Q: The target is a YwqK family antitoxin from a toxin-antitoxin system of Fusobacterium hwasookii, possibly just one domain of it. The binder is an 81-residue minibinder.

Target: MYYPSGKLQSVANFKHGVLDGLQKDYTEDGKLLRELPFKYNQVNGLAKFYNEQTGKLEYETVYVDNMREGLSKKYYPSGKLLSEVIFKKDKEEGILKAYYESGKPQGEIPYKNGLIHGTVKRYDETGKVVEQVTYKDGKEVK

Starting binder: MESKEEEMQNLLRKIIKKRPLSPSGSEEFSKEVKEIKEELKKELKKKNKMSDSLADIILLGFEGDIIDYIIFYNIKRKYEQ

In silico complex, binder last:
């Protein structure tokens, strides 16, 4: 698939008329934007998303049959980890952890079945909790 | 009252329906995603009177949903319609 300029926009792989293999999408100036692993028309495997301005990996998440299943990670432009969370059948489960570029904790979002459940916390760079809000089944509590 | 997740997902759905999204991989698509995130952040802060920094952290929990919805919406239009 090509842009109107004739530049490559995406390359997809097909088996027996269905998407099967890695799909790669590009900016018009040729930078890789994302890689989507397909099996039988469904996203299956590690999907990767790149920043269009820097060309660096920005986000990656694991899919099983079009549903997020397993680890998802977001990165700073430096390549350092910004956040991580686990999905189970497209729903967040456990604690989303966010980090400063230094690697120190920045925040935490506790999830249960895709809903914020527990105390969302923000830390300063000294490690002190400076802000928090408590949720139960996605609804703020006092 | 609906959960924060239900509220944000409904907002995302309404925002996307009002704006025909450009094809995935276009320059306009990236700008549109950024605008969607900014609008969601604005609504989150308006209802909860939280700092920018806390809103940014909470929005990280929805970023995957934004990407997933937009990408699969565009893929379905292209390959499964």
């Amino acid at each position: 698939m090509y842009y109107p300029s004739g530049k490559l926009q995406s390359v997809a792989n097909f088996k027996h008329g269905v998407l099967d293999g890695l799909q790669k999408d590009y900016t018009e100036d040729g930078k890789l934007l994302r890689e989507l692993p397909f099996k039988y028309n469904q996203v299956n495997g590690l999907a990767k998303f790149y920043n269009e301005q820097t060309g660096k990996l920005e986000y990656e998440t694991v899919y099983v049959d079009n549903m997020r299943e397993g680890l998802s990670k977001k990165y700073y432009p430096s390549g350092k980890l910004l956040s991580e969370v686990i999905f189970k059948k497209d729903k967040e489960e456990g604690i989303l952890k966010a980090y400063y570029e230094s690697g120190k904790p920045q925040g935490e979002i506790p999830y249960k079945n895709g809903l914020i459940h527990g105390t969302v916390k923000r830390y300063d760079e000294t490690g002190k909790v400076v802000e928090q809000v408590t949720y139960k089944d996605g609804k703020e509590v006092k | 009252m609906e959960s924060k997740e239900e509220e944000m997902q409904n907002l995302l759905r309404k925002i996307i329906k009002k704006r025909p999204l450009s094809p995935s991989g276009s320059e306009e698509f990236s700008k549109e995603v950024k605008e969607i995130k900014e609008e969601l952040k604005k609504e989150l802060k308006k209802k909860n009177k939280m700092s920018d920094s806390l809103a940014d952290i909470i929005l990280l929990g929805f970023e995957g949903d934004i990407i997933d919805y937009i990408i699969f919406y565009n893929i379905k239009r292209k390959y499964e319609q």

How does the binder sit?

A: Its third helix lies across the target's strands, with binder I57 against target I109, L60 against target L82, and F72 against target Y63. Its N-terminal end holds the target's loops around I116 and G138. Every structure and every effect on binding here comes from a computer prediction, not a measurement.

Q: The first round edits the binder from E to K at position 63, in helix 3, where E63 forms a salt bridge with target K74. True or false: this strengthens predicted binding.

A: False; predicted binding gets weaker, and the variant has no reliable placement. Reversing the charge probably turns attraction to target K74 into repulsion. The starting design stays the best so far.

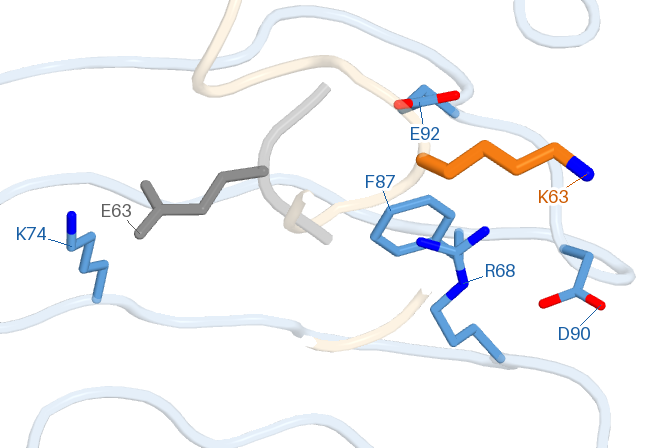
E to K at position 63, overlaid on the earlier pose near target K74 and E92, with the old side chain gray, the new one orange and target residues blue. These views use one predicted model apiece and draw its polar contacts as dashes; the description keeps to bonds found in a majority of the models.

Q: Next come three edits in helix 3: I to V at position 58, G to H at position 61 and I to V at position 75. Binder I58 grazes target I109, V120 and Y135; G61 grazes target E92, L96, I109 and Y111; I75 grazes target L36. Does the variant retain, exceed or fall short of the best design so far?

A: Its predicted binding falls far short, with no dependable pose. Histidine may crowd a spot where glycine fits, and the valines may withdraw useful surface, but the effects can't be separated.

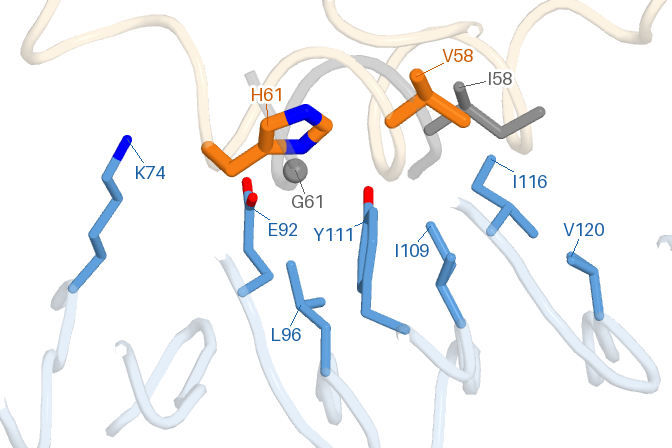
G to H at position 61 and I to V at position 58, near target L96, I109, Y111 and V120.

Q: Binder S51, in the loop before helix 3, hydrogen-bonds to target E131. With S to L at position 51, is binding tighter or looser?

A: Looser, by prediction, and the placement becomes uncertain. Leucine has no hydroxyl to offer the carboxylate, which likely explains the loss.

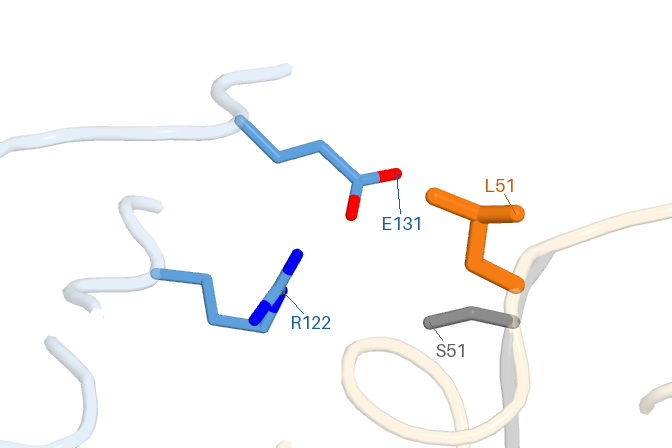
S to L at position 51, beside target R122 and E131.

Q: Binder I57 rests on target Q106, G107, I109 and R122. True or false: N in its place, I to N at position 57, improves binding.

A: False; computed binding weakens, and no trustworthy pose emerges. A smaller, polar side chain presumably covers this patch poorly and is costly to bury against target I109.

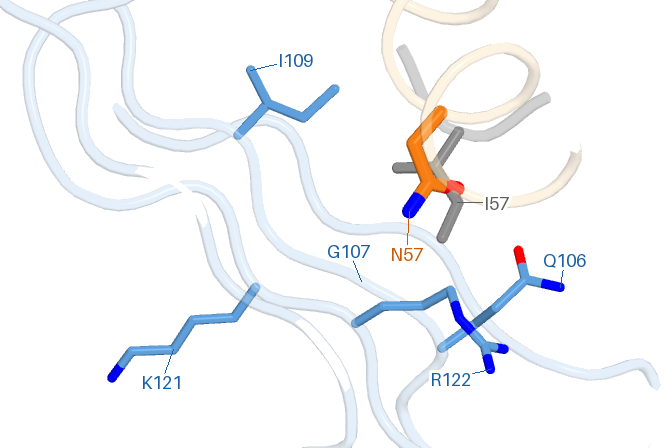
I to N at position 57, among target Q106, G107, I109 and R122.

Q: Binder L54, early in helix 3, leans on target E131. Does L to K at position 54 retain, exceed or fall short of the best design so far?

A: It is predicted to fall far short, without a settled pose. Lysine might seem a partner for target E131, but target V120, V133 and R122 are also nearby. Those greasy and positive neighbours may make its charge unwelcome.

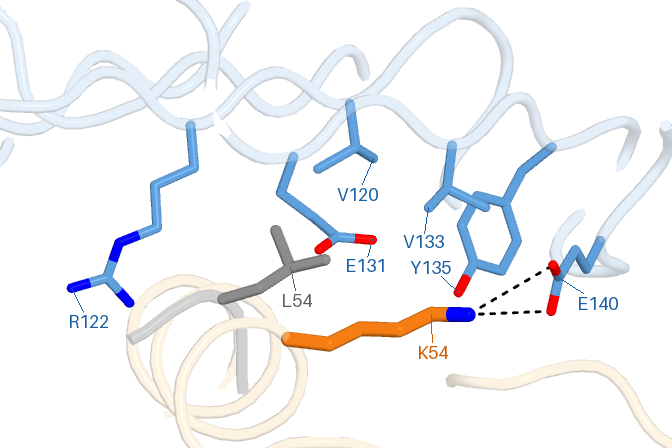
L to K at position 54, near target V120, R122, E131 and V133.

Q: This round combines L to W at position 54, I to V at position 58 and E to Q at position 63. The old residues meet target E131, the area around target V120, and target K74, respectively. Tighter or looser?

A: Much looser in the prediction, with no credible placement. Added bulk, trimmed packing and a lost salt bridge could each contribute.

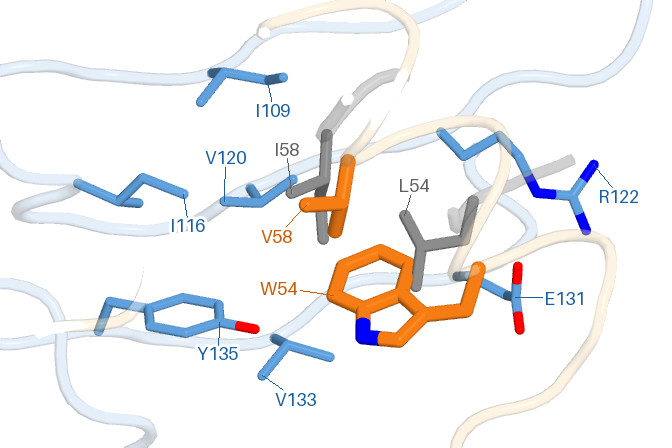
L to W at position 54 and I to V at position 58, near target I116, V120, E131 and V133.

Q: True or false: L to N at position 54, replacing the leucine against target E131, strengthens binding.

A: False; modelled binding is weaker and the pose unresolved. Asparagine is neutral, which suggests that losing nonpolar surface hurts even without an added charge.

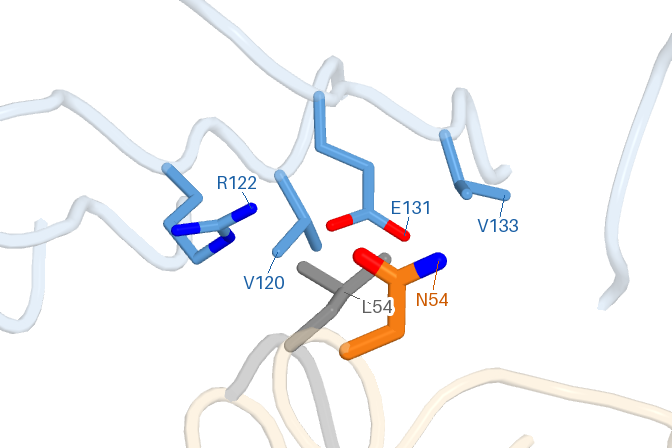
L to N at position 54, overlaid on the earlier pose by target V120, E131 and V133.

Q: What about L to E at position 54, at that same contact with target E131: does it retain, exceed or fall short?

A: Predicted binding falls short, again without a firm pose. Repulsion from target E131 is possible, but since lysine also loses, polarity is the likelier common cause.

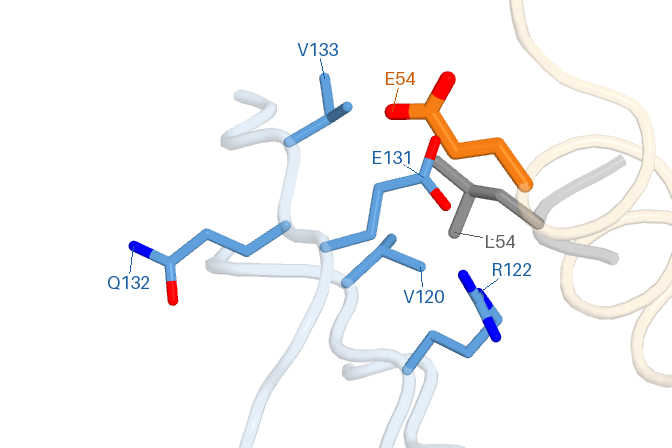
L to E at position 54, overlaid on the earlier pose near target R122, E131 and V133.

Q: Binder I58 only brushes target I109, V120 and Y135. Does I to W at position 58 bind more tightly or more loosely?

A: Far more loosely, as computed, and the binder has no clear placement. A light contact need not mean spare room; the large, rigid ring probably doesn't fit.

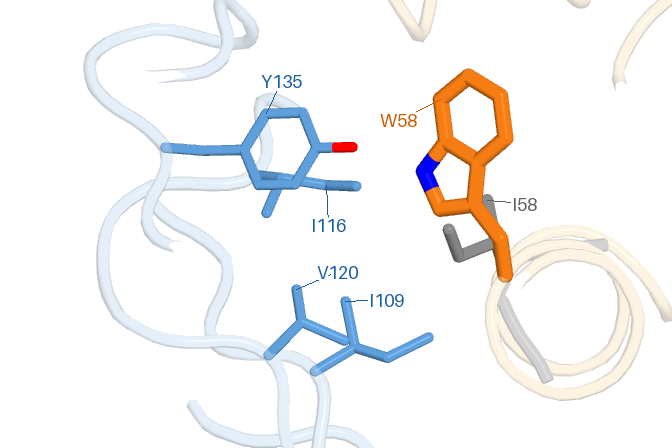
I to W at position 58, among target I109, I116, V120 and Y135.

Q: True or false: L to Q at position 54, where the leucine meets target E131, improves on the best design so far.

A: False; expected binding drops and the pose is doubtful. Every polar replacement so far loses here, whatever its charge, pointing to a need for hydrophobic packing.

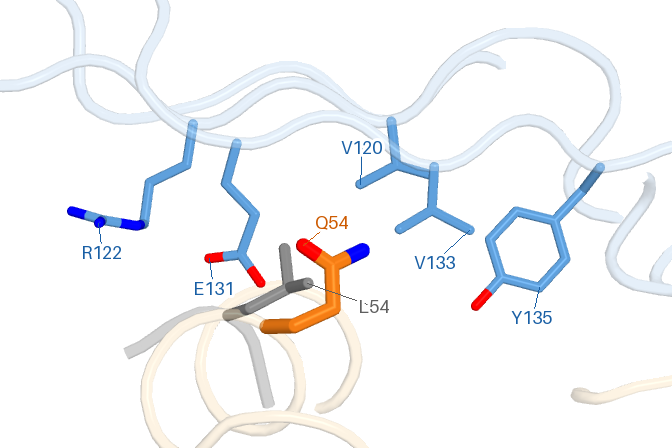
L to Q at position 54, near target V120, E131 and V133.

Q: Now I to D at position 57, L to K at position 60 and E to P at position 63. Binder I57 covers the patch around target I109, L60 touches target L82, and E63 pairs with target K74. Retains, exceeds or falls short?

A: It falls far short in predicted binding, with no convincing pose. Charges replace greasy contacts, while proline removes a salt bridge and may distort the helix. No single edit can be blamed, and the starting design still stands.

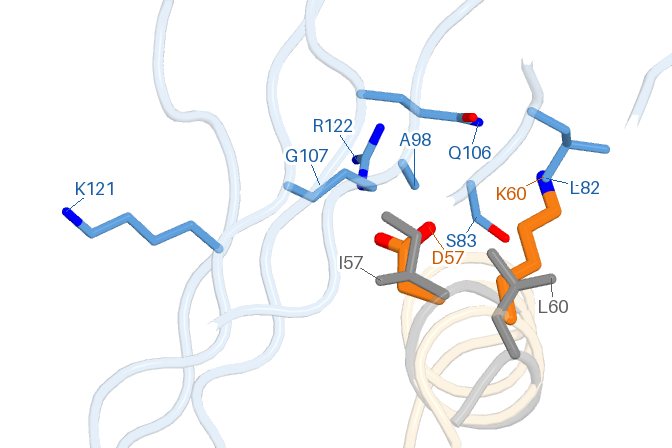
I to D at position 57 and L to K at position 60, overlaid on the earlier pose near target L82, A98, Q106 and R122.

Q: Binder P23, in the loop before helix 2, makes only glancing contact with target Q9. With P to G at position 23, is binding tighter or looser?

A: Much tighter, by prediction, making this the best design so far. Glycine itself keeps no lasting contact, and binder S24 loses its hydrogen bond to target R34. However, binder L60 gains target L96, I75 gains target F38, and K78 hydrogen-bonds to target S10. A more flexible loop may let helix 3 seat better.

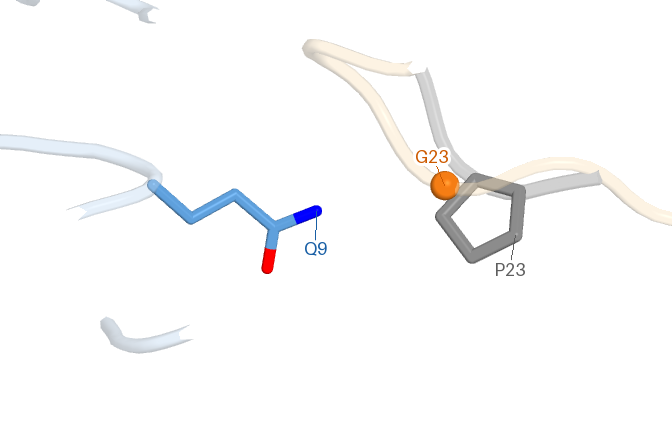
P to G at position 23, near target Q9.

Q: Binder S3, near the N-terminus, sits against target G138. True or false: S to R at position 3 strengthens binding.

A: False; predicted binding is essentially unchanged, so the edit isn't kept. Arginine finds no stable partner, and binder K4 loses its backbone hydrogen bond to target G138. These edge contacts seem dispensable.

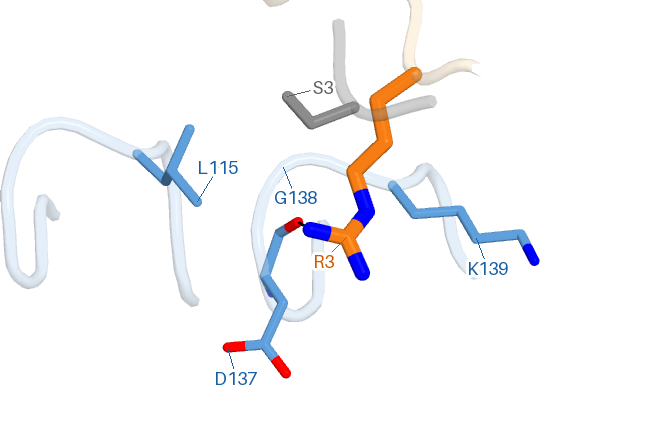
S to R at position 3, near target L115, D137, G138 and K139.

Q: Binder L60 now lies on target L82 and L96. Does L to I at position 60 retain, exceed or fall short of the best design so far?

A: It exceeds it in predicted binding and is carried forward. Isoleucine keeps target L82 and trades L96 for A98. Binder L54 gains target V133, and binder S30 and K31 make backbone hydrogen bonds with target E52. Branching closer to the backbone probably suits this hydrophobic patch.

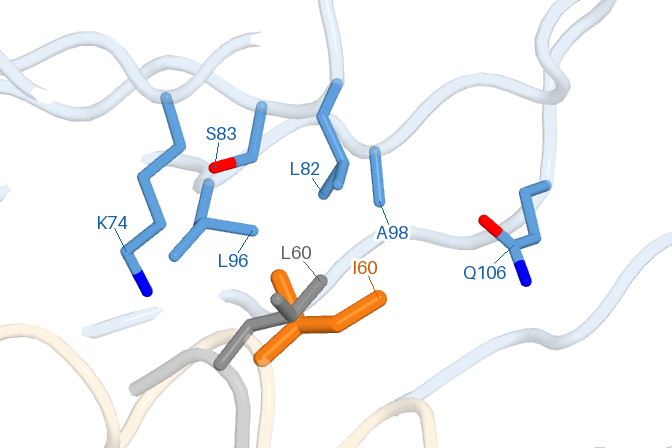
L to I at position 60, among target L82, L96 and A98.

Q: Next are S to V at position 26, L to I at position 54 and N to Q at position 74. Binder S26, in a loop, skims target Y3, Q9, D25, L33 and R34. L54 touches target V133, and N74, in helix 3, has no consistent contact. Tighter or looser?

A: Tighter in the prediction, so all three are kept. Binder V26 rests on target D25 and L33, I54 spans target E131, Q132 and V133, and Q74 hydrogen-bonds to target R34. Binder I57 gains target V120, and I58 gains target I116 and Y135. Binder S53 stops packing on target R122, and K78 loses a salt bridge to target D25. Fuller packing and glutamine's longer reach plausibly help, but the credit belongs to the set.

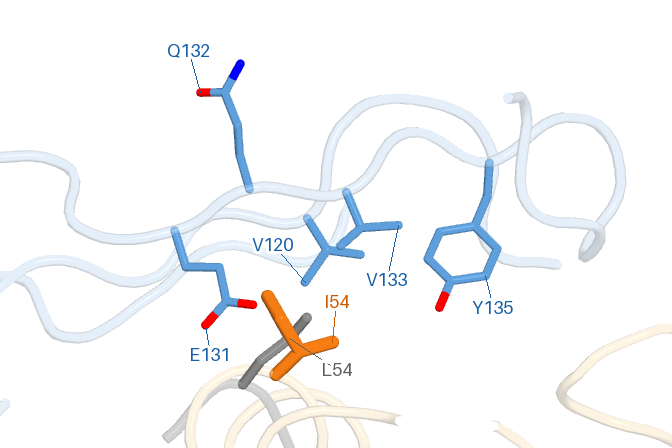
L to I at position 54, beside target E131, Q132 and V133.

Q: Take S to N at position 30, I to F at position 58 and K to I at position 78. Binder S30, in helix 2, hydrogen-bonds to target E52 and E58. I58 meets target I116 and Y135, while K78 touches target M1 and hydrogen-bonds to target S10. True or false: binding improves.

A: False; computed binding weakens, and the edits are dropped. Binder N30 bonds to the backbone of target Y50 instead, F58 trades target I116 for V120, and I78 keeps only target M1. Despite some gains elsewhere, binder I54 loses target V133 and I57 loses target V120. Lost hydrogen bonds or the bulkier ring could be responsible.

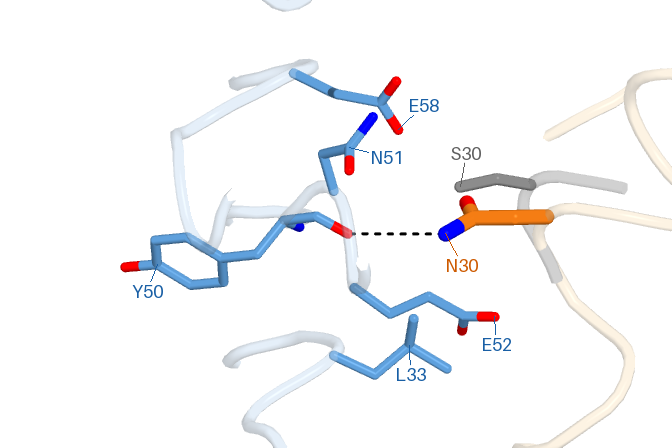
S to N at position 30, near target Y50, E52 and E58.

Q: Binder I57 now contacts target Q106, I109, V120 and R122. Does I to L at position 57 retain, exceed or fall short?

A: It retains about the same predicted binding and isn't adopted. Leucine touches target G107, I109 and V120. Binder S53 gains a hydrogen bond to target E131, while I60 loses target A98. Given asparagine's result, hydrophobic character seems to matter more here than exact branching.

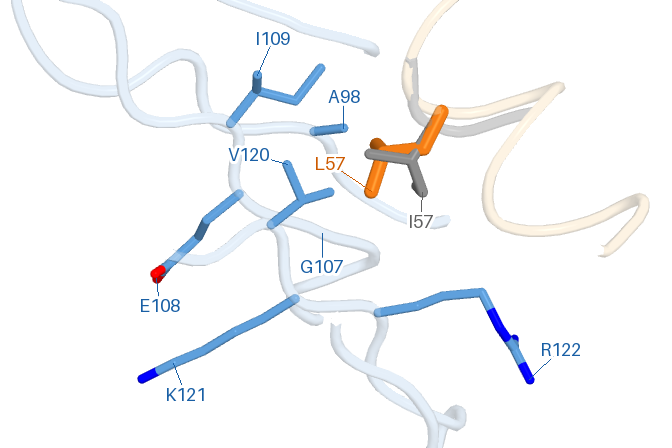
I to L at position 57, among target G107, I109, V120 and R122.

Q: Which design is best overall?

A: The one carrying P to G at position 23, S to V at position 26, L to I at positions 54 and 60, and N to Q at position 74. It is predicted to bind far better than the start, with a confidently modelled interface.

Final binder: MESKEEEMQNLLRKIIKKRPLSGSGVEEFSKEVKEIKEELKKELKKKNKMSDSIADIILIGFEGDIIDYIIFYQIKRKYEQ

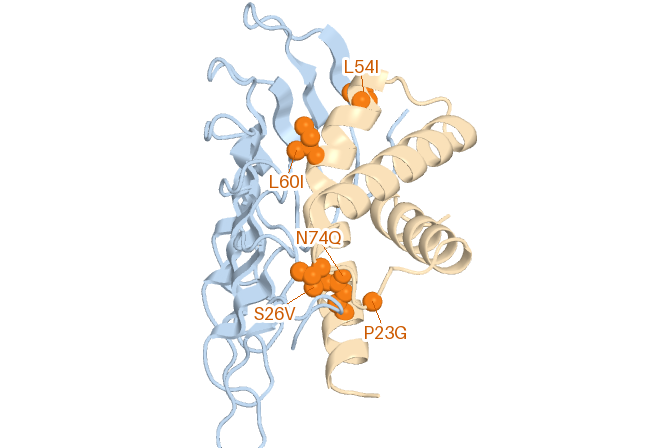
The whole final complex, with the target pale blue, the binder pale orange and side chains that differ from the start as orange spheres.

Q: What does this target want from a binder?

A: The predictions favor medium-sized aliphatic side chains along helix 3: isoleucine or leucine at binder positions 54 and 57, facing target V133 and I109; isoleucine at 58, facing target I116 and Y135; and isoleucine at 60, facing target L82 and A98. Binder I71, F72, I75 and Y79 extend the packing over target L36, Y63, F38 and F14, though none is tested alone.

Around that core, they favor serine at binder position 51 for target E131, glutamate at 63 for target K74, and a flexible glycine at 23. Binder V26 and Q74 are supported only as part of a group.

They disfavor polar side chains at binder positions 54 and 57, tryptophan at 58, leucine in place of the hydroxyl at 51, and lysine at 63.